Designing a Minibinder Against a Mesorhizobium Heme Oxygenase

A tyrosine sits among the helices of our binding site, within reach of both helices of a 64-residue minibinder. It belongs to the target, a biliverdin-producing heme oxygenase from Mesorhizobium.

Here is the target: MDEKIGSFDSARSYGRYLSGLYSFRHPIEEALEKVEWPKTLGAWRPTCVSGAIRADLGALGLKLAAGLKRHGGFGTSSSLFGCLYVLEGSGFGARILLKRAHALGLTESFGASHLAAQASSGGWGVFVSALEGATDLNIEVAATAAIETFAAAEAAFAEL

Here is the starting binder: MSELEKKLRKKYEKYGEKLFKILFKLAKMKKKGDKKKLKKVIEIIEEAMAEFWTLLFDLAEEKE

Folding the sequences together gives this model.
Amino acid sequence: MDEKIGSFDSARSYGRYLSGLYSFRHPIEEALEKVEWPKTLGAWRPTCVSGAIRADLGALGLKLAAGLKRHGGFGTSSSLFGCLYVLEGSGFGARILLKRAHALGLTESFGASHLAAQASSGGWGVFVSALEGATDLNIEVAATAAIETFAAAEAAFAEL
Amino acid sequence: MSELEKKLRKKYEKYGEKLFKILFKLAKMKKKGDKKKLKKVIEIIEEAMAEFWTLLFDLAEEKE
């Protein structure tokens, strides 16, 4: 049984995944640092993983992408909610991808730390609860921001 | 544009518009029947999100 780790092509493909994910995450997470956070989210903040992705790239001896476009920021809290929908939803994919990383011989302490952080964040429930209290949320603006955030993820991977 | 890229684009309109709007509507309703519908929509979104992010990994494999 040799479906496992160590394939050069499999490690190379994982490296491309890390690079794409970093290109997607880093500009958004810089923009999140500048957000004026709405009260409905309380003290909770999303789990930012671009640092962990950088560490995972470093663990694999891979270079960091250069020249990333800056995120344009969040015009309203509705745009922020649309972005958070996508980011906090990524935890559900992270459990599957963590299993794939384990099959490559990577672990939560080596090469797959960002996936462990996403899988364990717990922010989805906070996000859903915040929607219940978001009395002034413009859902059309939030949905547009969610689509734009998904599109940014796809674009980051298409440009590899 | 690859077939995988076309699949991703079709999916995130559904995930980012239809499912999110349904989630938002149900999150604000307080009736017991609405809580059951909310739970079901959350489960659908969880599966959709898992699919999207794993397809992105597949896209990284496709890019050489």

That tyrosine is target Y85. Every structure here is a model, and every effect on binding is predicted from those models rather than measured. Each trial is compared with the parent sequence, the best design so far.

Suppose we introduce F20L in the binder's first helix. What happens to binding? It is predicted to stay put. The phenylalanine fills a broad, mostly nonpolar target pocket, where leucine keeps Y85, A142 and A143 but gives up F127, L131 and others. Binder F24 picks up those two, which may compensate.

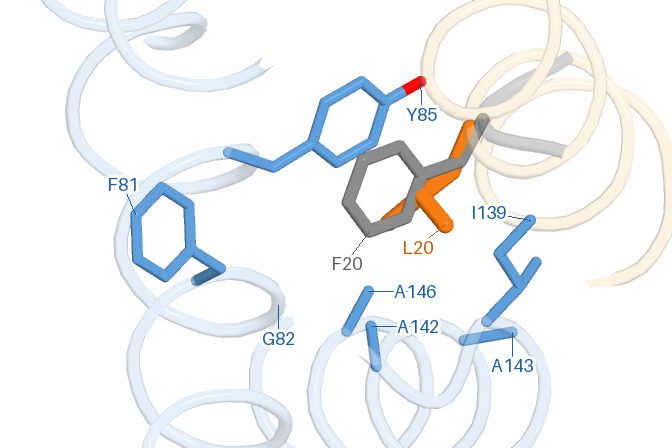
F20L near target Y85, A142 and A143, with the old side chain gray, the new one orange and target residues blue. Here and below, any dashes link polar atoms that lie close in one sampled model; a bond that most other predictions lack is treated as absent in the text.

Do K28F and E46L, one on each helix, improve complementarity with the target? No, predicted binding worsens greatly. Position 28 trades a hydrogen bond to the backbone of target A134 for contact with T135, while position 46 stays against target F92. Phenylalanine's side chain cannot replace that bond, a plausible cost, though we cannot separate the two substitutions.

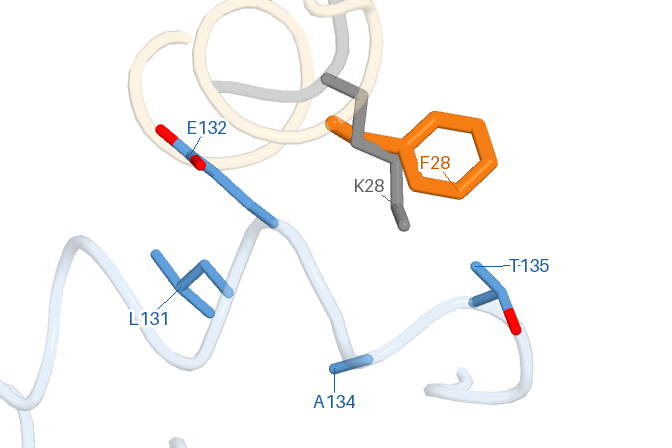
K28F beside target A134 and T135.

Would you call L56E, in the second helix, beneficial, detrimental or neutral? Strongly detrimental, by prediction. Leucine rests on target A153 and F157, and glutamate keeps only F157. A carboxylate probably pays dearly for shedding water against this nonpolar patch.

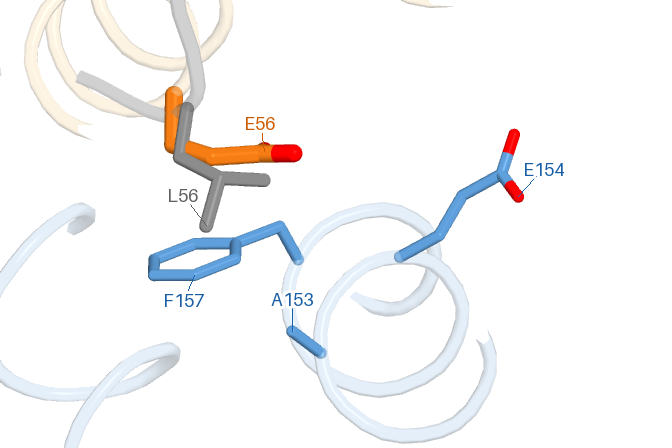
L56E with target A153, E154 and F157.

What affinity change do we expect from M49W, in the second helix? A predicted decrease. Methionine lies across target Y85, G89, F92 and F150. Tryptophan adds V86 and S90 but leaves Y85, and binder A50 and F52 lose contacts too. The rigid ring may crowd a space that a flexible chain fits.

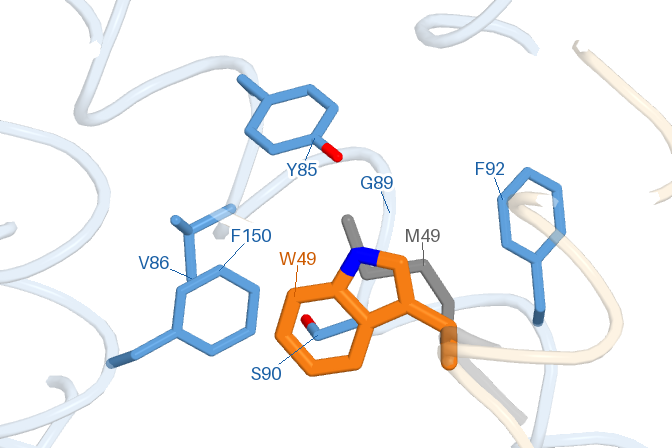
M49W among target Y85, G89, F92 and F150.

Does F20R together with I42V help or hurt? It hurts badly in the prediction. Binder F20 occupies its pocket in the parent sequence, while I42, on the second helix, only grazes target W124 and V128. The variant cannot be placed reliably, so we have no new contacts to read. A charge in a nonpolar pocket is the natural suspect, but that remains an inference.

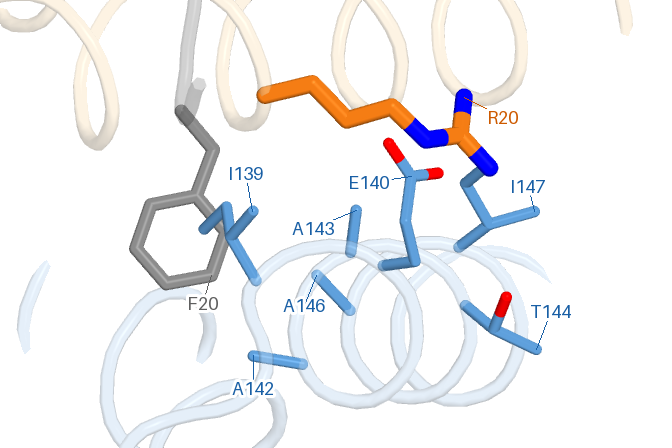
F20R, with the variant laid onto the parent's pose, near target I139, A142, A143 and A146.

Would swapping the parent sequence for the variant with L19Y and M49V improve our design? No, the computed change is lateral. Position 19, on the first helix, hardly reaches target Y85 either way. Valine retains only target G89 from methionine's contacts, but new interactions, including a hydrogen bond from binder E46 to target W124, may offset the loss.

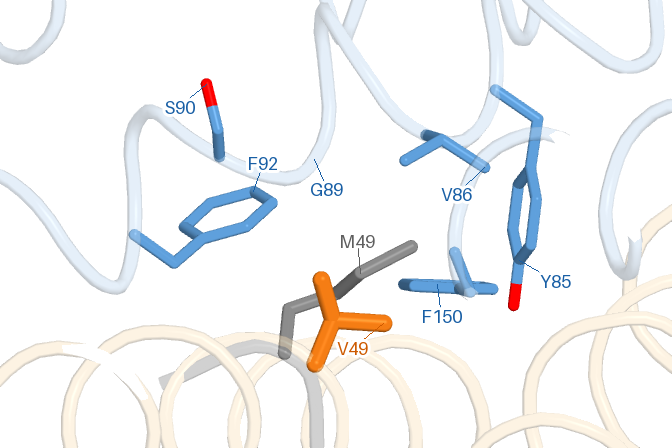
M49V with target Y85, G89, F92 and F150.

Now introduce E61Q and K63I at the end of the second helix. What happens to binding? The prediction hardly moves. Position 61 loosens its contact with target S13, and position 63 exchanges a hydrogen bond to the backbone of target A158 for packing against L160. This end of the binder seems tolerant.

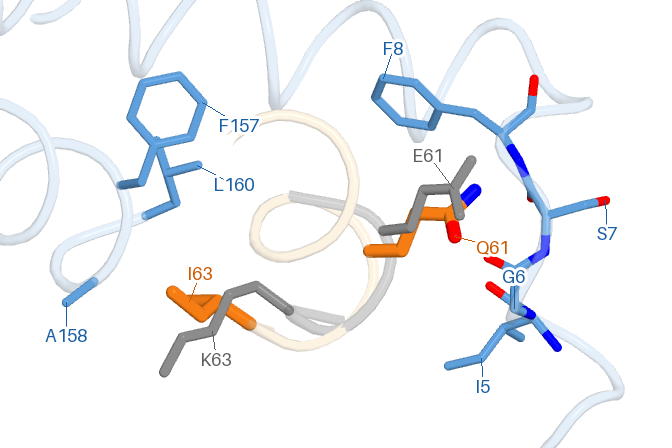
E61Q and K63I near target F157, A158 and L160.

Does I45V, in the second helix, improve the fit? No, modelled binding is essentially unchanged. Valine is a carbon shorter but still branched and nonpolar, and it meets target Y85 and W124 as isoleucine does.

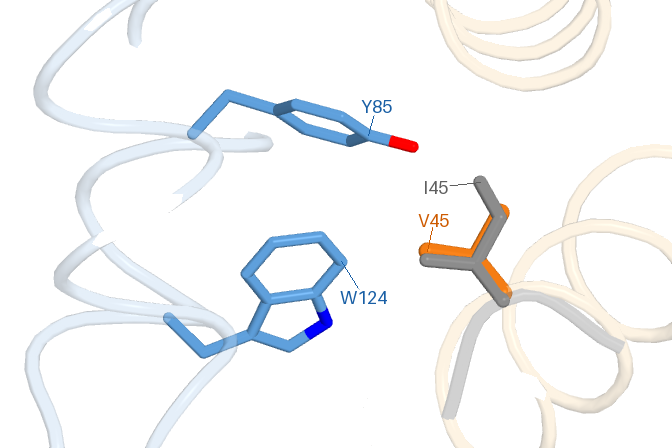
I45V beside target Y85 and W124.

Which label suits W53N, on the same helix: beneficial, detrimental or neutral? Detrimental, in the model. Tryptophan spans the target's F24, V86, S90 and A153. Asparagine keeps only S90, forming a hydrogen bond to its backbone. That bond apparently cannot repay the loss of so much nonpolar surface.

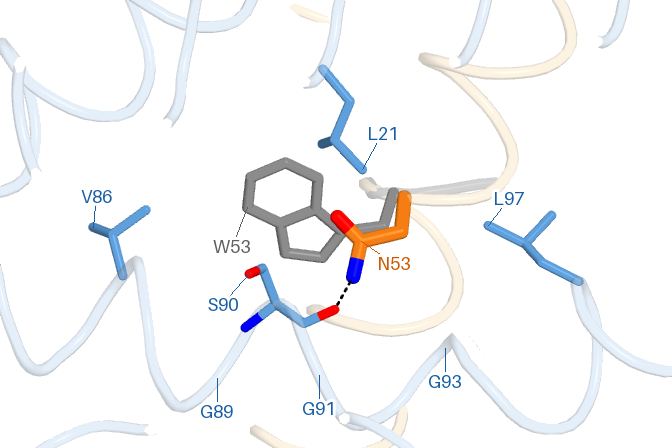
W53N near target V86, G89 and S90.

What is the expected affinity change for E46K with F57W, both in the second helix? An increase is predicted, and both substitutions enter the parent sequence. Lysine lies against target F92, as glutamate does. Tryptophan preserves phenylalanine's contacts with target Y14, Y17, L97 and R100 and extends to L104. Fuller occupation of that pocket is an attractive explanation, but contacts along the first helix also shift, and neither substitution is tested alone.

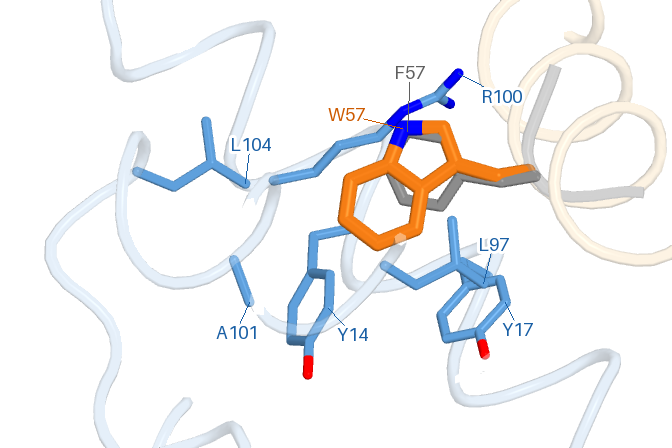
F57W among target Y14, Y17, L97, R100 and L104.

Does L19D help or hurt? Neither, according to the prediction. Leucine and aspartate both merely brush target Y85. Unlike binder position 56, this first-helix position has little packing to lose, which probably explains why it accepts a charge.

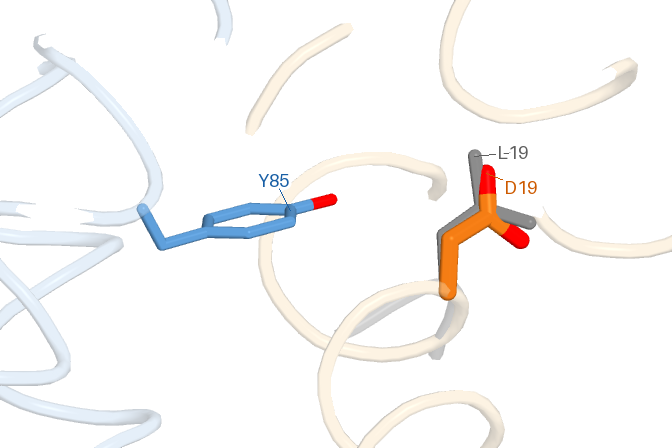
L19D beside target Y85.

Would we gain by adopting Y15G and I45S, one on each helix? No, that is a large predicted setback. Binder Y15 leans on target F150 and hydrogen-bonds through its own backbone to target Y85, whereas glycine holds neither contact. Serine at 45 keeps target W124 but also leaves Y85. Both substitutions remove nonpolar surface, and glycine can loosen a helix, so either or both may be responsible.

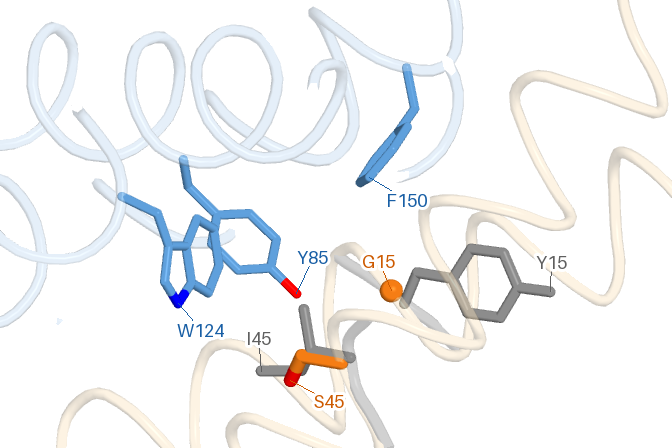
Y15G and I45S with target Y85, W124 and F150.

Say we introduce E5H and L8R early in the first helix. What happens to binding? It holds steady in the model. Histidine removes a negative charge near target E154, and arginine adds a salt bridge to that residue where leucine only packs. But binder R9 loses its own bridge to E154, so the variant may simply exchange one partner for another.

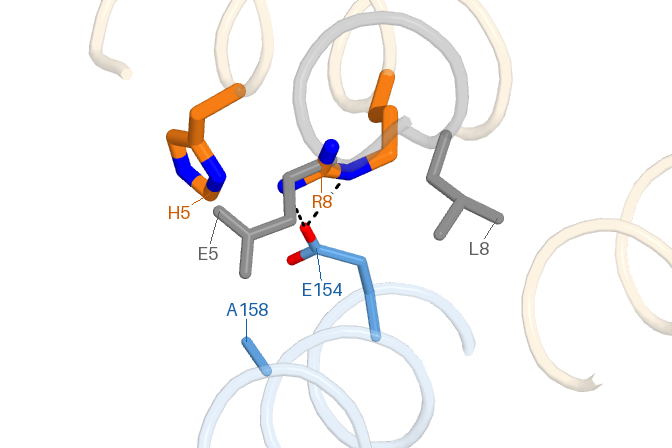
E5H and L8R near target E154 and A158.

Does Y15L improve complementarity at the interface? Yes, predicted binding improves, and the substitution joins the parent sequence. Leucine keeps both the backbone hydrogen bond to target Y85 and the packing against F150, while binder W53 regains target V86. Such similar contacts do not really explain the gain. Leucine favors a helix more than tyrosine does, and far more than glycine, which may contribute.

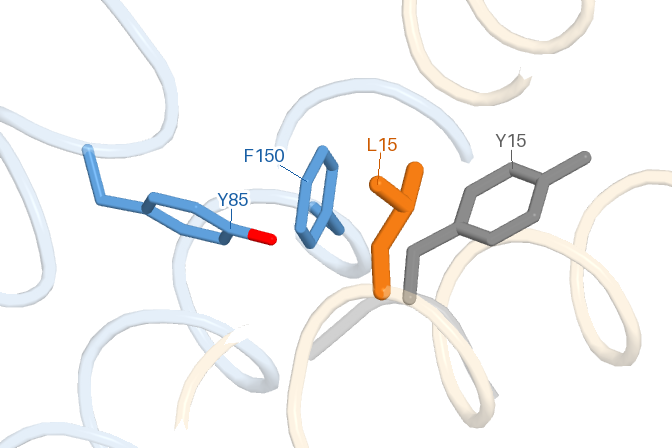
Y15L beside target Y85 and F150.

Is F24Y, in the binder's first helix, beneficial, detrimental or neutral? Neutral, as computed. Either ring lies against target L131, L137 and I139, and the added hydroxyl seems to fit without offering anything useful.

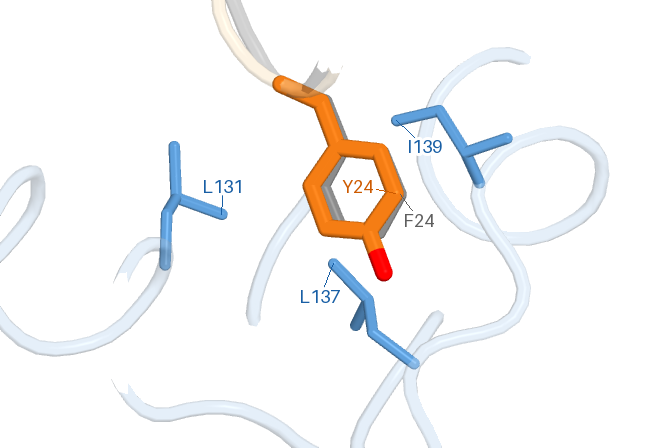
F24Y with target L131, L137 and I139.

What affinity change should we expect from F20A with M49D? A steep predicted decrease. Alanine keeps only target Y85 from the phenylalanine's pocket, aspartate keeps only target G89, and binder K28 loses its hydrogen bonds to the target backbone. Leucine at 20 and valine at 49 are tolerated in earlier trials, so the likely trouble is a nearly empty pocket, a charge against a nonpolar surface, or both.

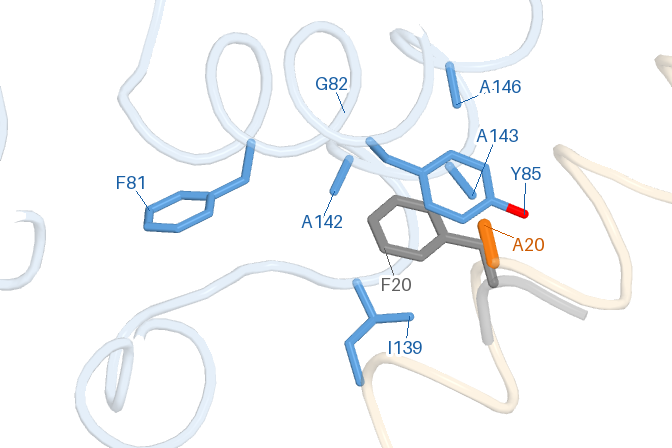
F20A near target G82, Y85, A142, A143 and A146.

Does A27V, in the first helix, help or hurt? Neither, in the model. Alanine touches target E132, and valine also reaches L131. Meanwhile binder L23 and I42 lose contact with target Y85 and V128, respectively, so gains and losses may cancel.

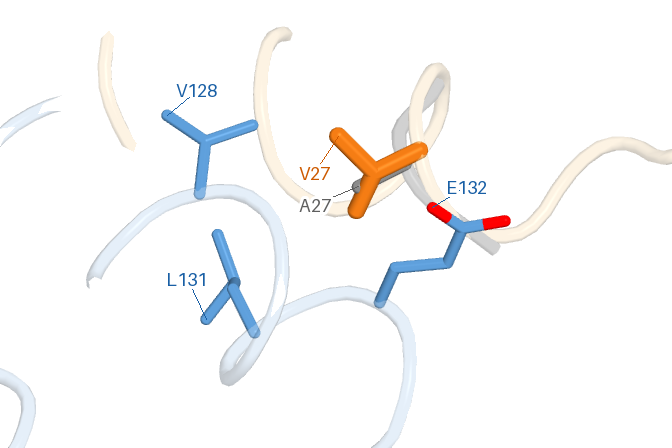
A27V beside target V128, L131 and E132.

Would replacing the parent sequence with the E64A variant improve matters? No, it is a predicted step sideways. The glutamate, in the binder's terminal loop, touches target R16 and sits near the like charge of D9, while alanine touches S13 instead. Any relief from repulsion may be offset as binder A60 loses its backbone hydrogen bond to target R16.

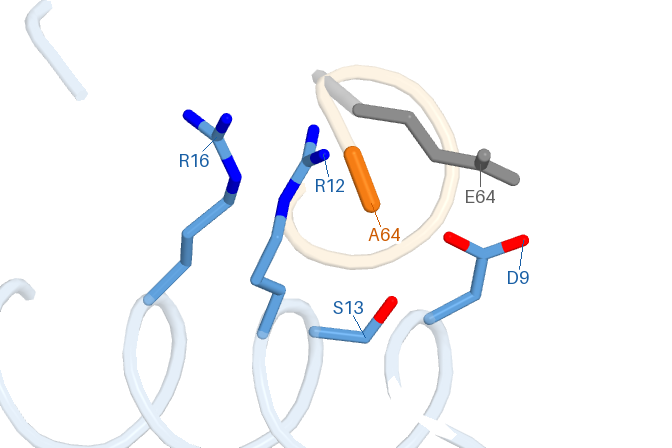
E64A near target D9, S13 and R16.

The best design therefore carries Y15L, E46K and F57W. It is predicted to bind far better than the starting binder, and its interface is modelled with confidence.

Here is its sequence: MSELEKKLRKKYEKLGEKLFKILFKLAKMKKKGDKKKLKKVIEIIKEAMAEFWTLLWDLAEEKE

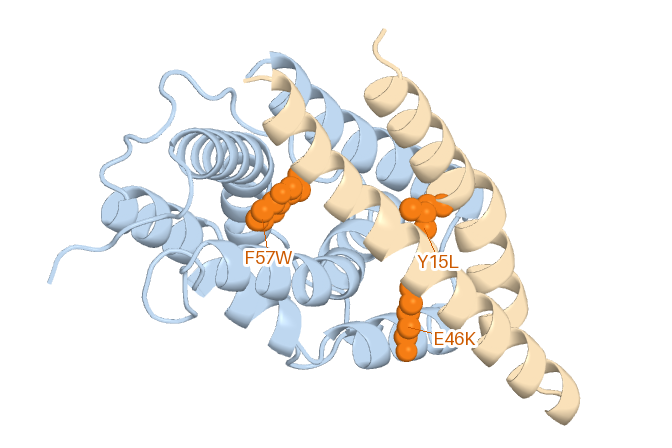
The final complex, with the target pale blue, the binder pale orange and the side chains changed by Y15L, E46K and F57W as orange spheres.

So what does this target want from a binder? The predictions favor a long nonpolar face built from both helices. On the first, they favor leucine at 15 against target F150, phenylalanine or leucine at 20 beside target Y85, and a ring at 24. On the second, they accept isoleucine or valine at 45 and favor a nonpolar residue of modest size at 49, tryptophan at 53 and leucine at 56. Tryptophan at 57, reaching target L104, is favored together with lysine at 46. Lysine at 28, bonded to the target backbone, appears worth keeping, while binder positions 5, 8, 19, 27, 61, 63 and 64 tolerate the substitutions tried.

The predictions disfavor a negative charge at binder position 56, a bulky ring at 49 and a small polar residue at 53. With less certainty, because the evidence comes from paired substitutions, they also argue against charges at 20 or 49, phenylalanine at 28 with leucine at 46, and cutting back to very small side chains at 15, 20 and 45, the positions gathered around target Y85.